# A nanobody for a target surface both greasy and charged

How does a binder hold a surface that is oily in one spot and charged in the next? That is the problem posed by this LpdD-like chaperone-like domain from a Deltaproteobacteria bacterium. Its helices offer the hydrophobic side chains V74, V75, A78, V107, V110 and L111, but acids stand among them: E72, D82, E104, E108 and E115. Basic residues K71, R103, R112 and R119 lie close by. A binder must cover the greasy parts without leaving the charged ones poorly matched.

Every structure and every outcome described here is computed; none has been measured in a laboratory.

The target sequence: MAEGPWQVSERKGRLEVTAWVKALGEDLVVLLFGGAKPHIGAVGMAEPRPSLRDPKEISATSSVFTFLGHKEDVVAKAVAEDLAKALNRKVVVVAGMHWEGLREEEVEEVLRLCEALTRRIIEGFGGEV

The starting binder, a nanobody: QVQLQESGGGLVQSGGSLRLSCAASRNSSINLGTGWYRQAPGNQRELVASIVSLLGINYVDSVKGRFTISRDIAENTVYLQMNSLNPEDTAVYYCKGYFFRRGTFSSYWGKGTQVTVSS

The two are predicted to dock like this:
Amino acid sequence: MAEGPWQVSERKGRLEVTAWVKALGEDLVVLLFGGAKPHIGAVGMAEPRPSLRDPKEISATSSVFTFLGHKEDVVAKAVAEDLAKALNRKVVVVAGMHWEGLREEEVEEVLRLCEALTRRIIEGFGGEV
Amino acid sequence: QVQLQESGGGLVQSGGSLRLSCAASRNSSINLGTGWYRQAPGNQRELVASIVSLLGINYVDSVKGRFTISRDIAENTVYLQMNSLNPEDTAVYYCKGYFFRRGTFSSYWGKGTQVTVSS
Repeated sequence: MAEGPWQVSERKGRLEVTAWVKALGEDLVVLLFGGAKPHIGAVGMAEPRPSLRDPKEISATSSVFTFLGHKEDVVAKAVAEDLAKALNRKVVVVAGMHWEGLREEEVEEVLRLCEALTRRIIEGFGGEV
Repeated sequence: QVQLQESGGGLVQSGGSLRLSCAASRNSSINLGTGWYRQAPGNQRELVASIVSLLGINYVDSVKGRFTISRDIAENTVYLQMNSLNPEDTAVYYCKGYFFRRGTFSSYWGKGTQVTVSS
């Protein structure tokens, strides 16, 4: 049910990321989490707007708040921005992800899982990917 | 296409400080972070410090407690504060930027900035 709440997960080996999704009227709240220790690392926020280049296209203004010592800022901001553009909705993404001994190639995989989750969320609201 | 611009190198006396900057162009994909590397004459380029999304901050043992890496996301710039410098820190310092675009990582090197520490 698109209004939520609902969850979707993507996994590759030991890497699993879950999105919990809830619509608040026209707006969207997403919790994005994975790994061993539940927490809040960063909050990404995005607001859709007409593109300056082509007013028929949707762009987004985004920002992020990062809690001390946490590193999910870029992911939270990117997911929020992508969702706002694709769905034309105000979006807040709360991200918390931690795996012990995470390797560089695993970072690439986590980002691909987050992209896949983003596409699934977009499809869940009938949006185009 | 991303361009990286290093600055802040120079000549400093032993015990002194320098602050290096690595600014990425505004046309960047998602900027995931930066690693600082150094290369002394006759040696291979080695990692000094890095700040990368999901990986966090890392330092090589020889600089822990003396160097601090930090990031200004709004200015798309990463800094390396180098304190208590000694002649063994003399090297060309390079930044390596990491970017993500359409499901793919890419990385780019800066051109380097010379740091020389005199006794």

Residues are numbered sequentially along each chain shown, not by an antibody scheme. In the starting model, the binder's I30 and L32 (CDR1) rest on the target's A78 and L111. L54 and L55 (CDR2) cover a hydrophobic stretch that includes V75, M97, L102 and V107. In CDR3, F100 and F105 both meet L111. Each mutant below changes the best design so far, which at first is this starting design.

## 1. R to S at position 101

Does it matter if a long, charged CDR3 side chain becomes a short, polar one? Hardly: the mutant scores about the same as the starting design, which stays the best design so far. The binder's R101 has no steady contact with the target, and S101 only grazes E115. A side chain that does little at the interface probably has little to lose when it is replaced.

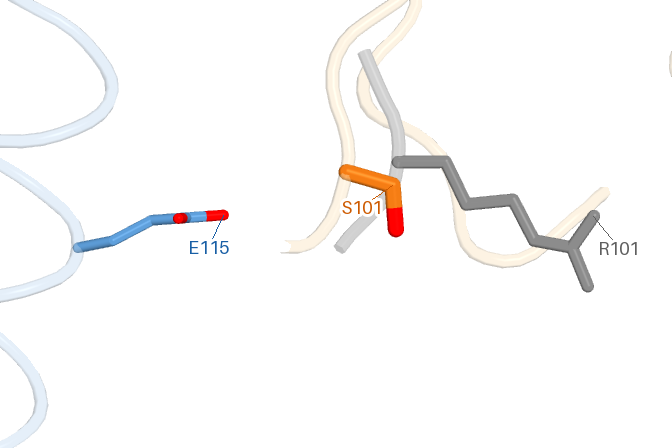
R to S at position 101, with the old side chain in gray, the new one in orange and the target's E115 in blue. Here and below, any dashes link polar atoms that lie close in one sampled model; only those that persist from model to model count as bonds in the text.

## 2. G to F at position 56

Can CDR2 take a large aromatic ring where it had no side chain at all? With this replacement the mutant scores below the best design so far, so G56 stays. The glycine makes only slight contact with the target's K71. For F56 the prediction gives no trustworthy placement, so its contacts can't be read. The added bulk may simply be hard to accommodate here.

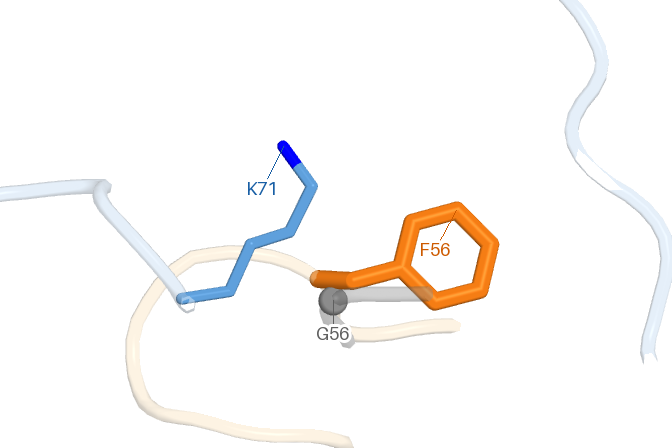
G to F at position 56, laid onto the earlier design's pose near the target's K71.

## 3. L to Q at position 54

What if a greasy CDR2 side chain becomes a polar one of similar length? L to Q at position 54 scores below the best design so far and is not kept. L54 sits against the target's V75, M97, V107 and V110, while its backbone shares a hydrogen bond with the backbone of K71. The pose predicted for Q54 is too uncertain to show which of these contacts survive. A likely reason for the drop is that a polar amide suits such hydrophobic neighbors poorly.

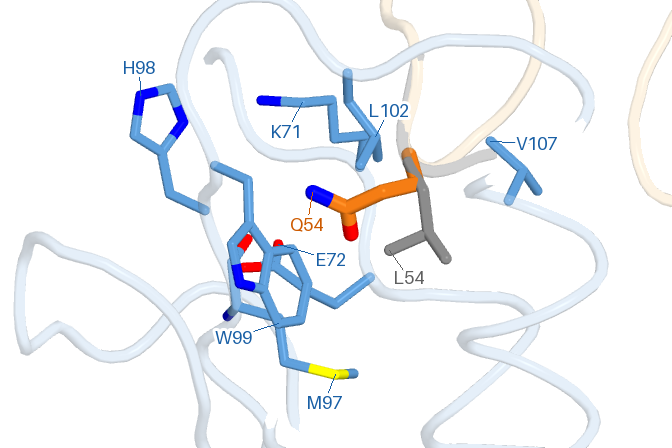
L to Q at position 54, laid onto the earlier design's pose, with K71, M97, L102 and V107 among the target residues drawn.

## 4. L to F at position 54

Would a side chain that stays hydrophobic, but is larger and aromatic, do the same job? Not by this prediction: L to F at position 54 also scores below the best design so far, and L54 remains. The leucine's neighbors are again V75, M97, V107 and V110 on the target, and again the new side chain has no reliable modelled position. Since phenylalanine is hydrophobic too, greasiness alone doesn't seem to be enough; size probably matters as well.

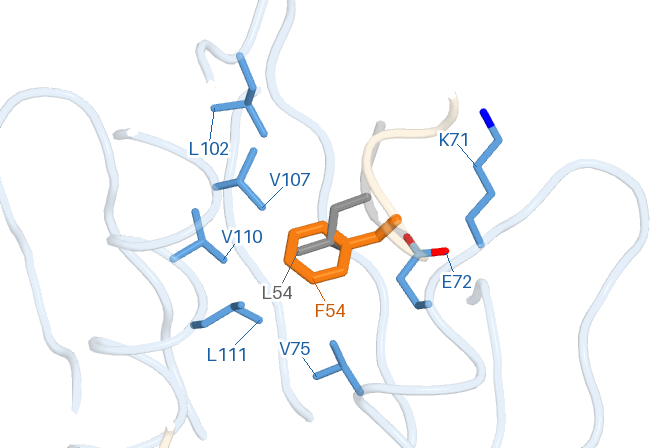
L to F at position 54, near the target's K71, V75, V107 and V110.

## 5. L to D at position 55

Next door in CDR2, can a negative charge replace a leucine? The D55 mutant scores below the best design so far, which is unchanged. L55 lies against the target's L102, E104 and V107. No dependable pose emerges for the aspartate, but its charge is a plausible problem: it would come near two hydrophobic residues and the like-charged E104.

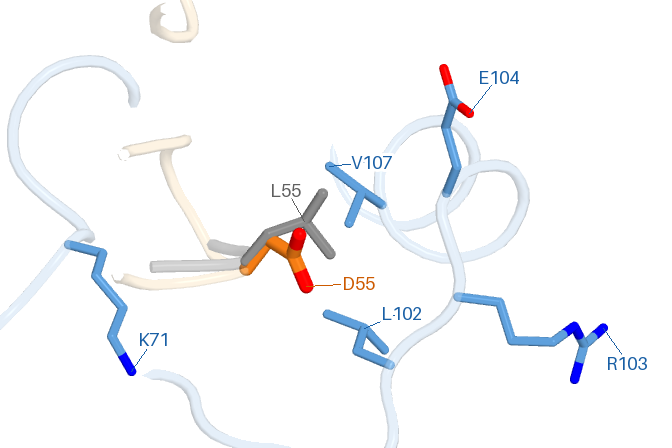
L to D at position 55, near the target's L102, R103, E104 and V107.

## 6. F to A at position 100

How much does the aromatic ring at position 100 in CDR3 contribute? Cutting it back to alanine gives a mutant that scores below the best design so far, so F100 stays. The phenylalanine covers the target's L111 and E115. The model of the A100 mutant isn't firm enough to list new contacts, but a methyl group is far smaller than a ring and probably can't cover the same surface.

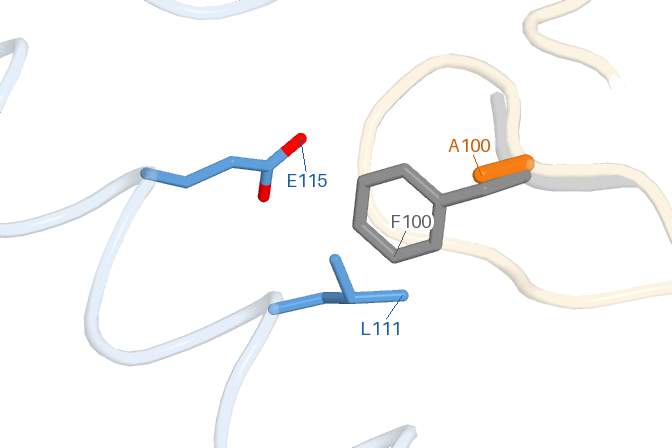
F to A at position 100, laid onto the earlier design's pose near the target's L111 and E115.

## 7. L to F at position 55

If a charge is one test of position 55, what about an aromatic ring? L to F here scores below the best design so far, and the leucine is retained. L55 touches L102, E104 and V107 of the target; where F55 would settle is left unclear. The replacement keeps the hydrophobic character, so the greater size of the ring is the likelier difficulty.

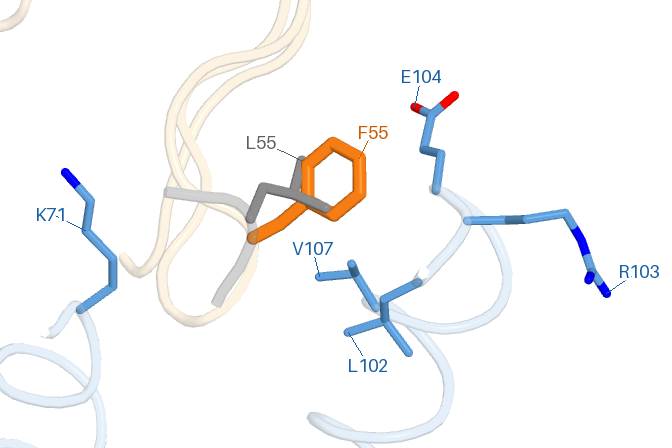
L to F at position 55, near the target's L102, R103, E104 and V107.

## 8. L to Y at position 55

Could a hydroxyl group help the ring, with charged residues so near? The Y55 mutant scores below the best design so far too, leaving L55 in place. The leucine's contacts with the target's L102, E104 and V107 are not replaced by any that can be read with confidence. Tyrosine is about as bulky as phenylalanine, so size is again a reasonable suspect.

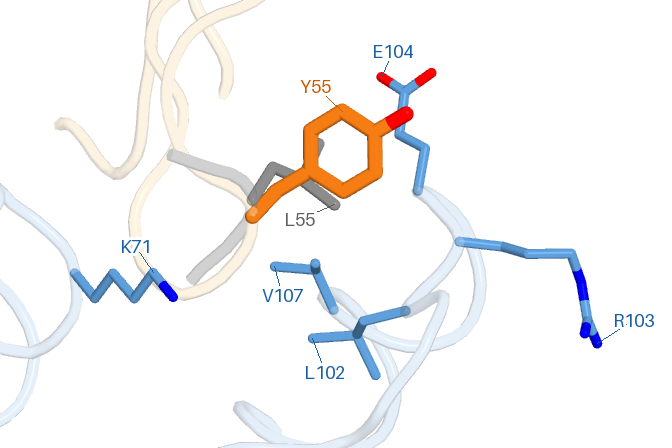
L to Y at position 55, near the target's L102, R103, E104 and V107.

## 9. F to W at position 100

What does a still larger aromatic side chain do at position 100? F to W scores above the best design so far and becomes the new best, so W100 is carried forward. F100 met only L111 and E115 of the target. W100 reaches A78, V79, D82, C114 and E115, and forms a hydrogen bond to D82.

The whole binder shifts as well. S50 gains a hydrogen bond to E104 and V52 meets V107, while L54 trades V75 for E72 and the backbone of G103 loses its hydrogen bond to E115. Tryptophan's broad ring system, which can also hydrogen-bond, probably suits this mix of greasy and acidic residues.

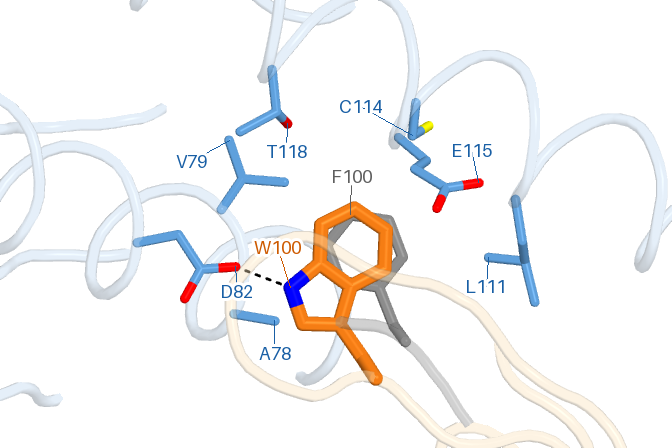
F to W at position 100, with the old binder laid onto the new pose, near the target's A78, V79, D82 and E115.

## 10. G to A at position 103

Can a single methyl group matter in CDR3? G to A at position 103 scores far above the best design so far, and A103 joins W100 in the new best. The backbone of G103 has a hydrogen bond to the target's D82. With alanine that bond remains, a second forms to R119, and the residue now packs against D82, T118 and V129. Nearby, W100 meets T118 and T104 gains a hydrogen bond to R119. The small side chain probably helps by adding contact surface where glycine has none.

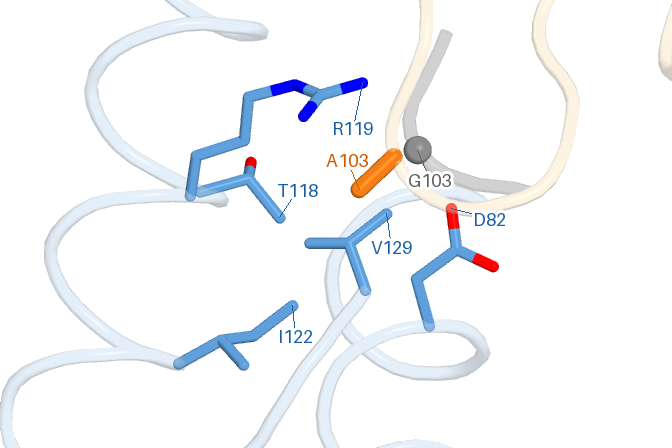
G to A at position 103, near the target's D82, T118, R119 and V129.

## 11. L to I at position 32

Does it matter how a hydrophobic side chain is branched? In CDR1, L to I at position 32 scores below the best design so far, so L32 stays. Leucine rests on the target's V74 and L111; isoleucine keeps both and adds V75. Elsewhere, Y37 meets E104 and the side chain of S53 bonds to the backbone of V75, but S50 loses its hydrogen bond to E104 and S107 loses one to E108. Those two losses may outweigh the gains, though the contacts don't settle the matter.

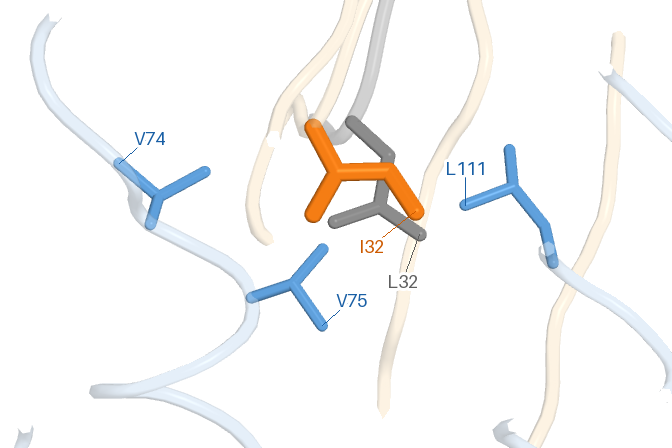
L to I at position 32, near the target's V74, V75 and L111.

## 12. Y to L at position 98

Is a tyrosine in CDR3 worth keeping when it hydrogen-bonds to an acid? Y to L at position 98 scores above the best design so far, and L98 is carried forward with W100 and A103. Y98 packs against the target's E104 and E108 and has a hydrogen bond to E104; L98 keeps only the packing on E108. S50 now packs on E104, but W100 loses its contact with T118 and S107 its hydrogen bond to E108. On paper more is lost than gained, so the contacts don't explain this result.

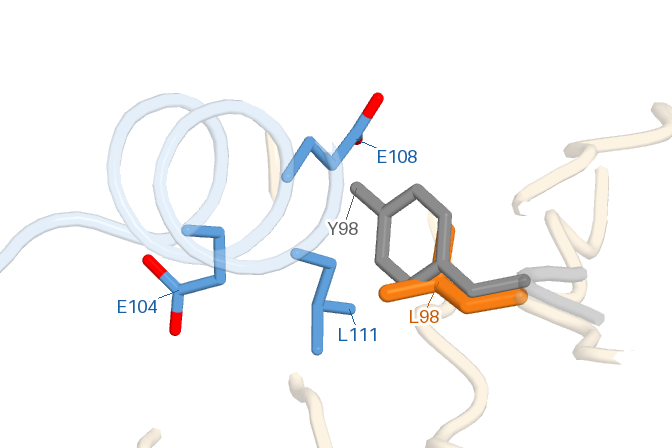
Y to L at position 98, near the target's E104, E108 and L111.

## 13. L to M at position 55

After a charge and two rings, how does a flexible, unbranched hydrophobic side chain fare at position 55? The M55 mutant scores about the same as the best design so far, which keeps its leucine. Both side chains pack on the target's L102 and V107; methionine meets R103 where leucine meets E104. The two are similar in size and greasiness, which probably explains the near tie.

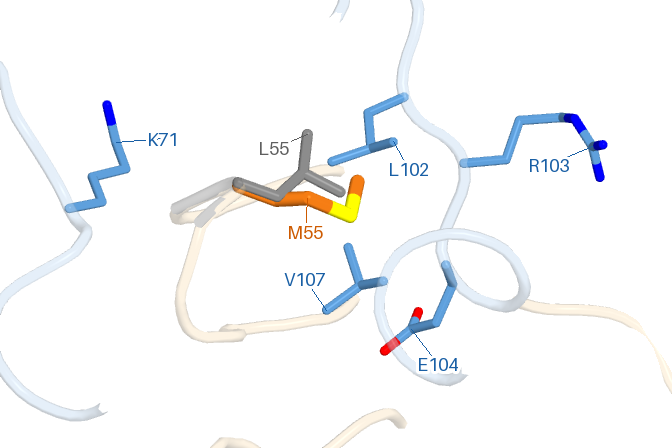
L to M at position 55, near the target's L102, R103, E104 and V107.

## 14. F to K at position 105

Could a positive charge make use of the acids around position 105 in CDR3? F to K scores far below the best design so far, and F105 stays. The phenylalanine packs on the target's E108, L111 and R112, and its backbone has a hydrogen bond to E115. K105 has no steady contact with the target at all.

I30, L32 and S53 pick up contacts with V74, V75 and the backbone of K71, but L47 and S50 both lose theirs with E104. Losing the hydrophobic ring is the likely cost, and lysine's charge doesn't make up for it.

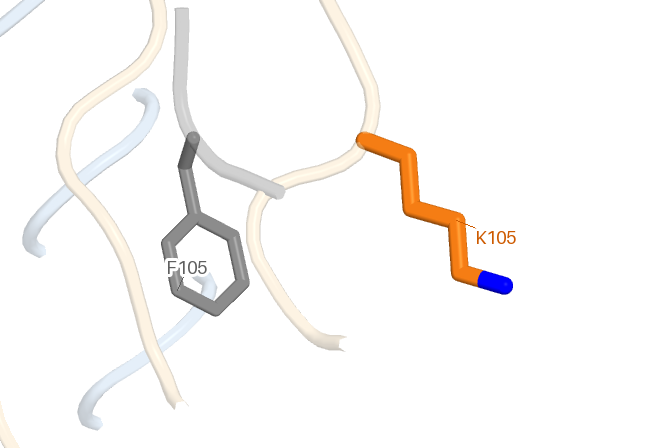
F to K at position 105, with the old binder laid onto the new pose and no target residue close enough to be drawn.

## 15. F to G at position 105

And if the side chain at position 105 is removed altogether? The G105 mutant also scores far below the best design so far, so phenylalanine is kept. The contacts with E108, L111, R112 and E115 of the target all vanish. I30 reaches V74, S53 bonds to the backbone of K71 and L98 meets L111, yet A103 loses its backbone hydrogen bond to D82 and its packing on T118. As with lysine, the missing aromatic ring is the simplest explanation.

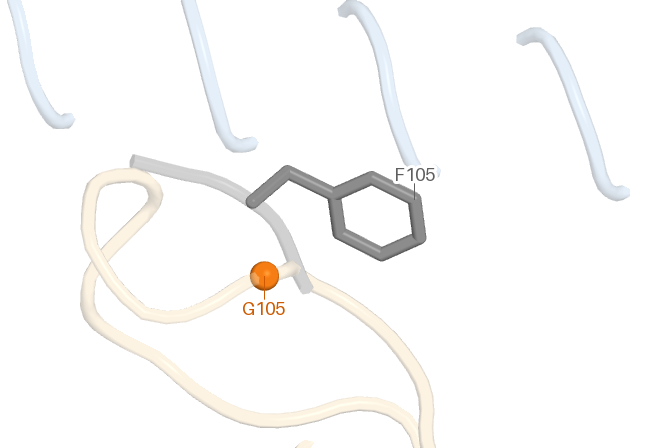
F to G at position 105, with the old binder laid onto the new pose and no target residue close enough to be drawn.

## The overall best

The best design overall carries three replacements, F to W at position 100, G to A at 103 and Y to L at 98, and scores far above the starting design.

The final binder: QVQLQESGGGLVQSGGSLRLSCAASRNSSINLGTGWYRQAPGNQRELVASIVSLLGINYVDSVKGRFTISRDIAENTVYLQMNSLNPEDTAVYYCKGLFWRRATFSSYWGKGTQVTVSS

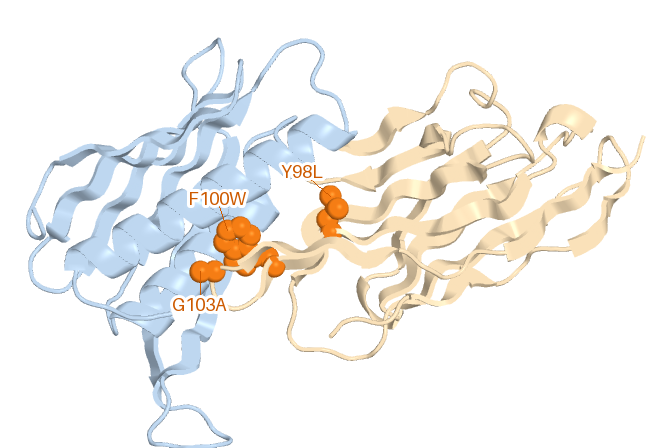
The whole final complex, with the target in pale blue, the binder in pale orange and the changed side chains as orange spheres.

## What this target wants from a binder

The predictions favor a CDR3 that supplies most of the grip. Position 105 wants a large hydrophobic ring against E108, L111 and R112; neither a positive charge nor an empty glycine substitutes for it. Position 100 also favors an aromatic side chain, with tryptophan ahead of phenylalanine and alanine behind both. At 103, alanine is favored over glycine, beside D82, T118, R119 and V129. Leucine is preferred to tyrosine at 98, for reasons the contacts don't reveal.

In CDR2, the predictions favor mid-sized, unringed hydrophobic side chains. Leucine is the best of those tried at 54, and leucine or methionine serves at 55. Aromatic rings score lower at both positions, as do glutamine at 54 and aspartate at 55. Glycine is the safer choice at 56, and leucine edges out isoleucine at 32 in CDR1, though the cause is uncertain. Position 101 appears free to vary, at least between arginine and serine.

The broader lesson is to match hydrophobic side chains to the greasy patches by size as well as character, and not to assume that a charge near an opposite charge will pay for a lost hydrophobic contact.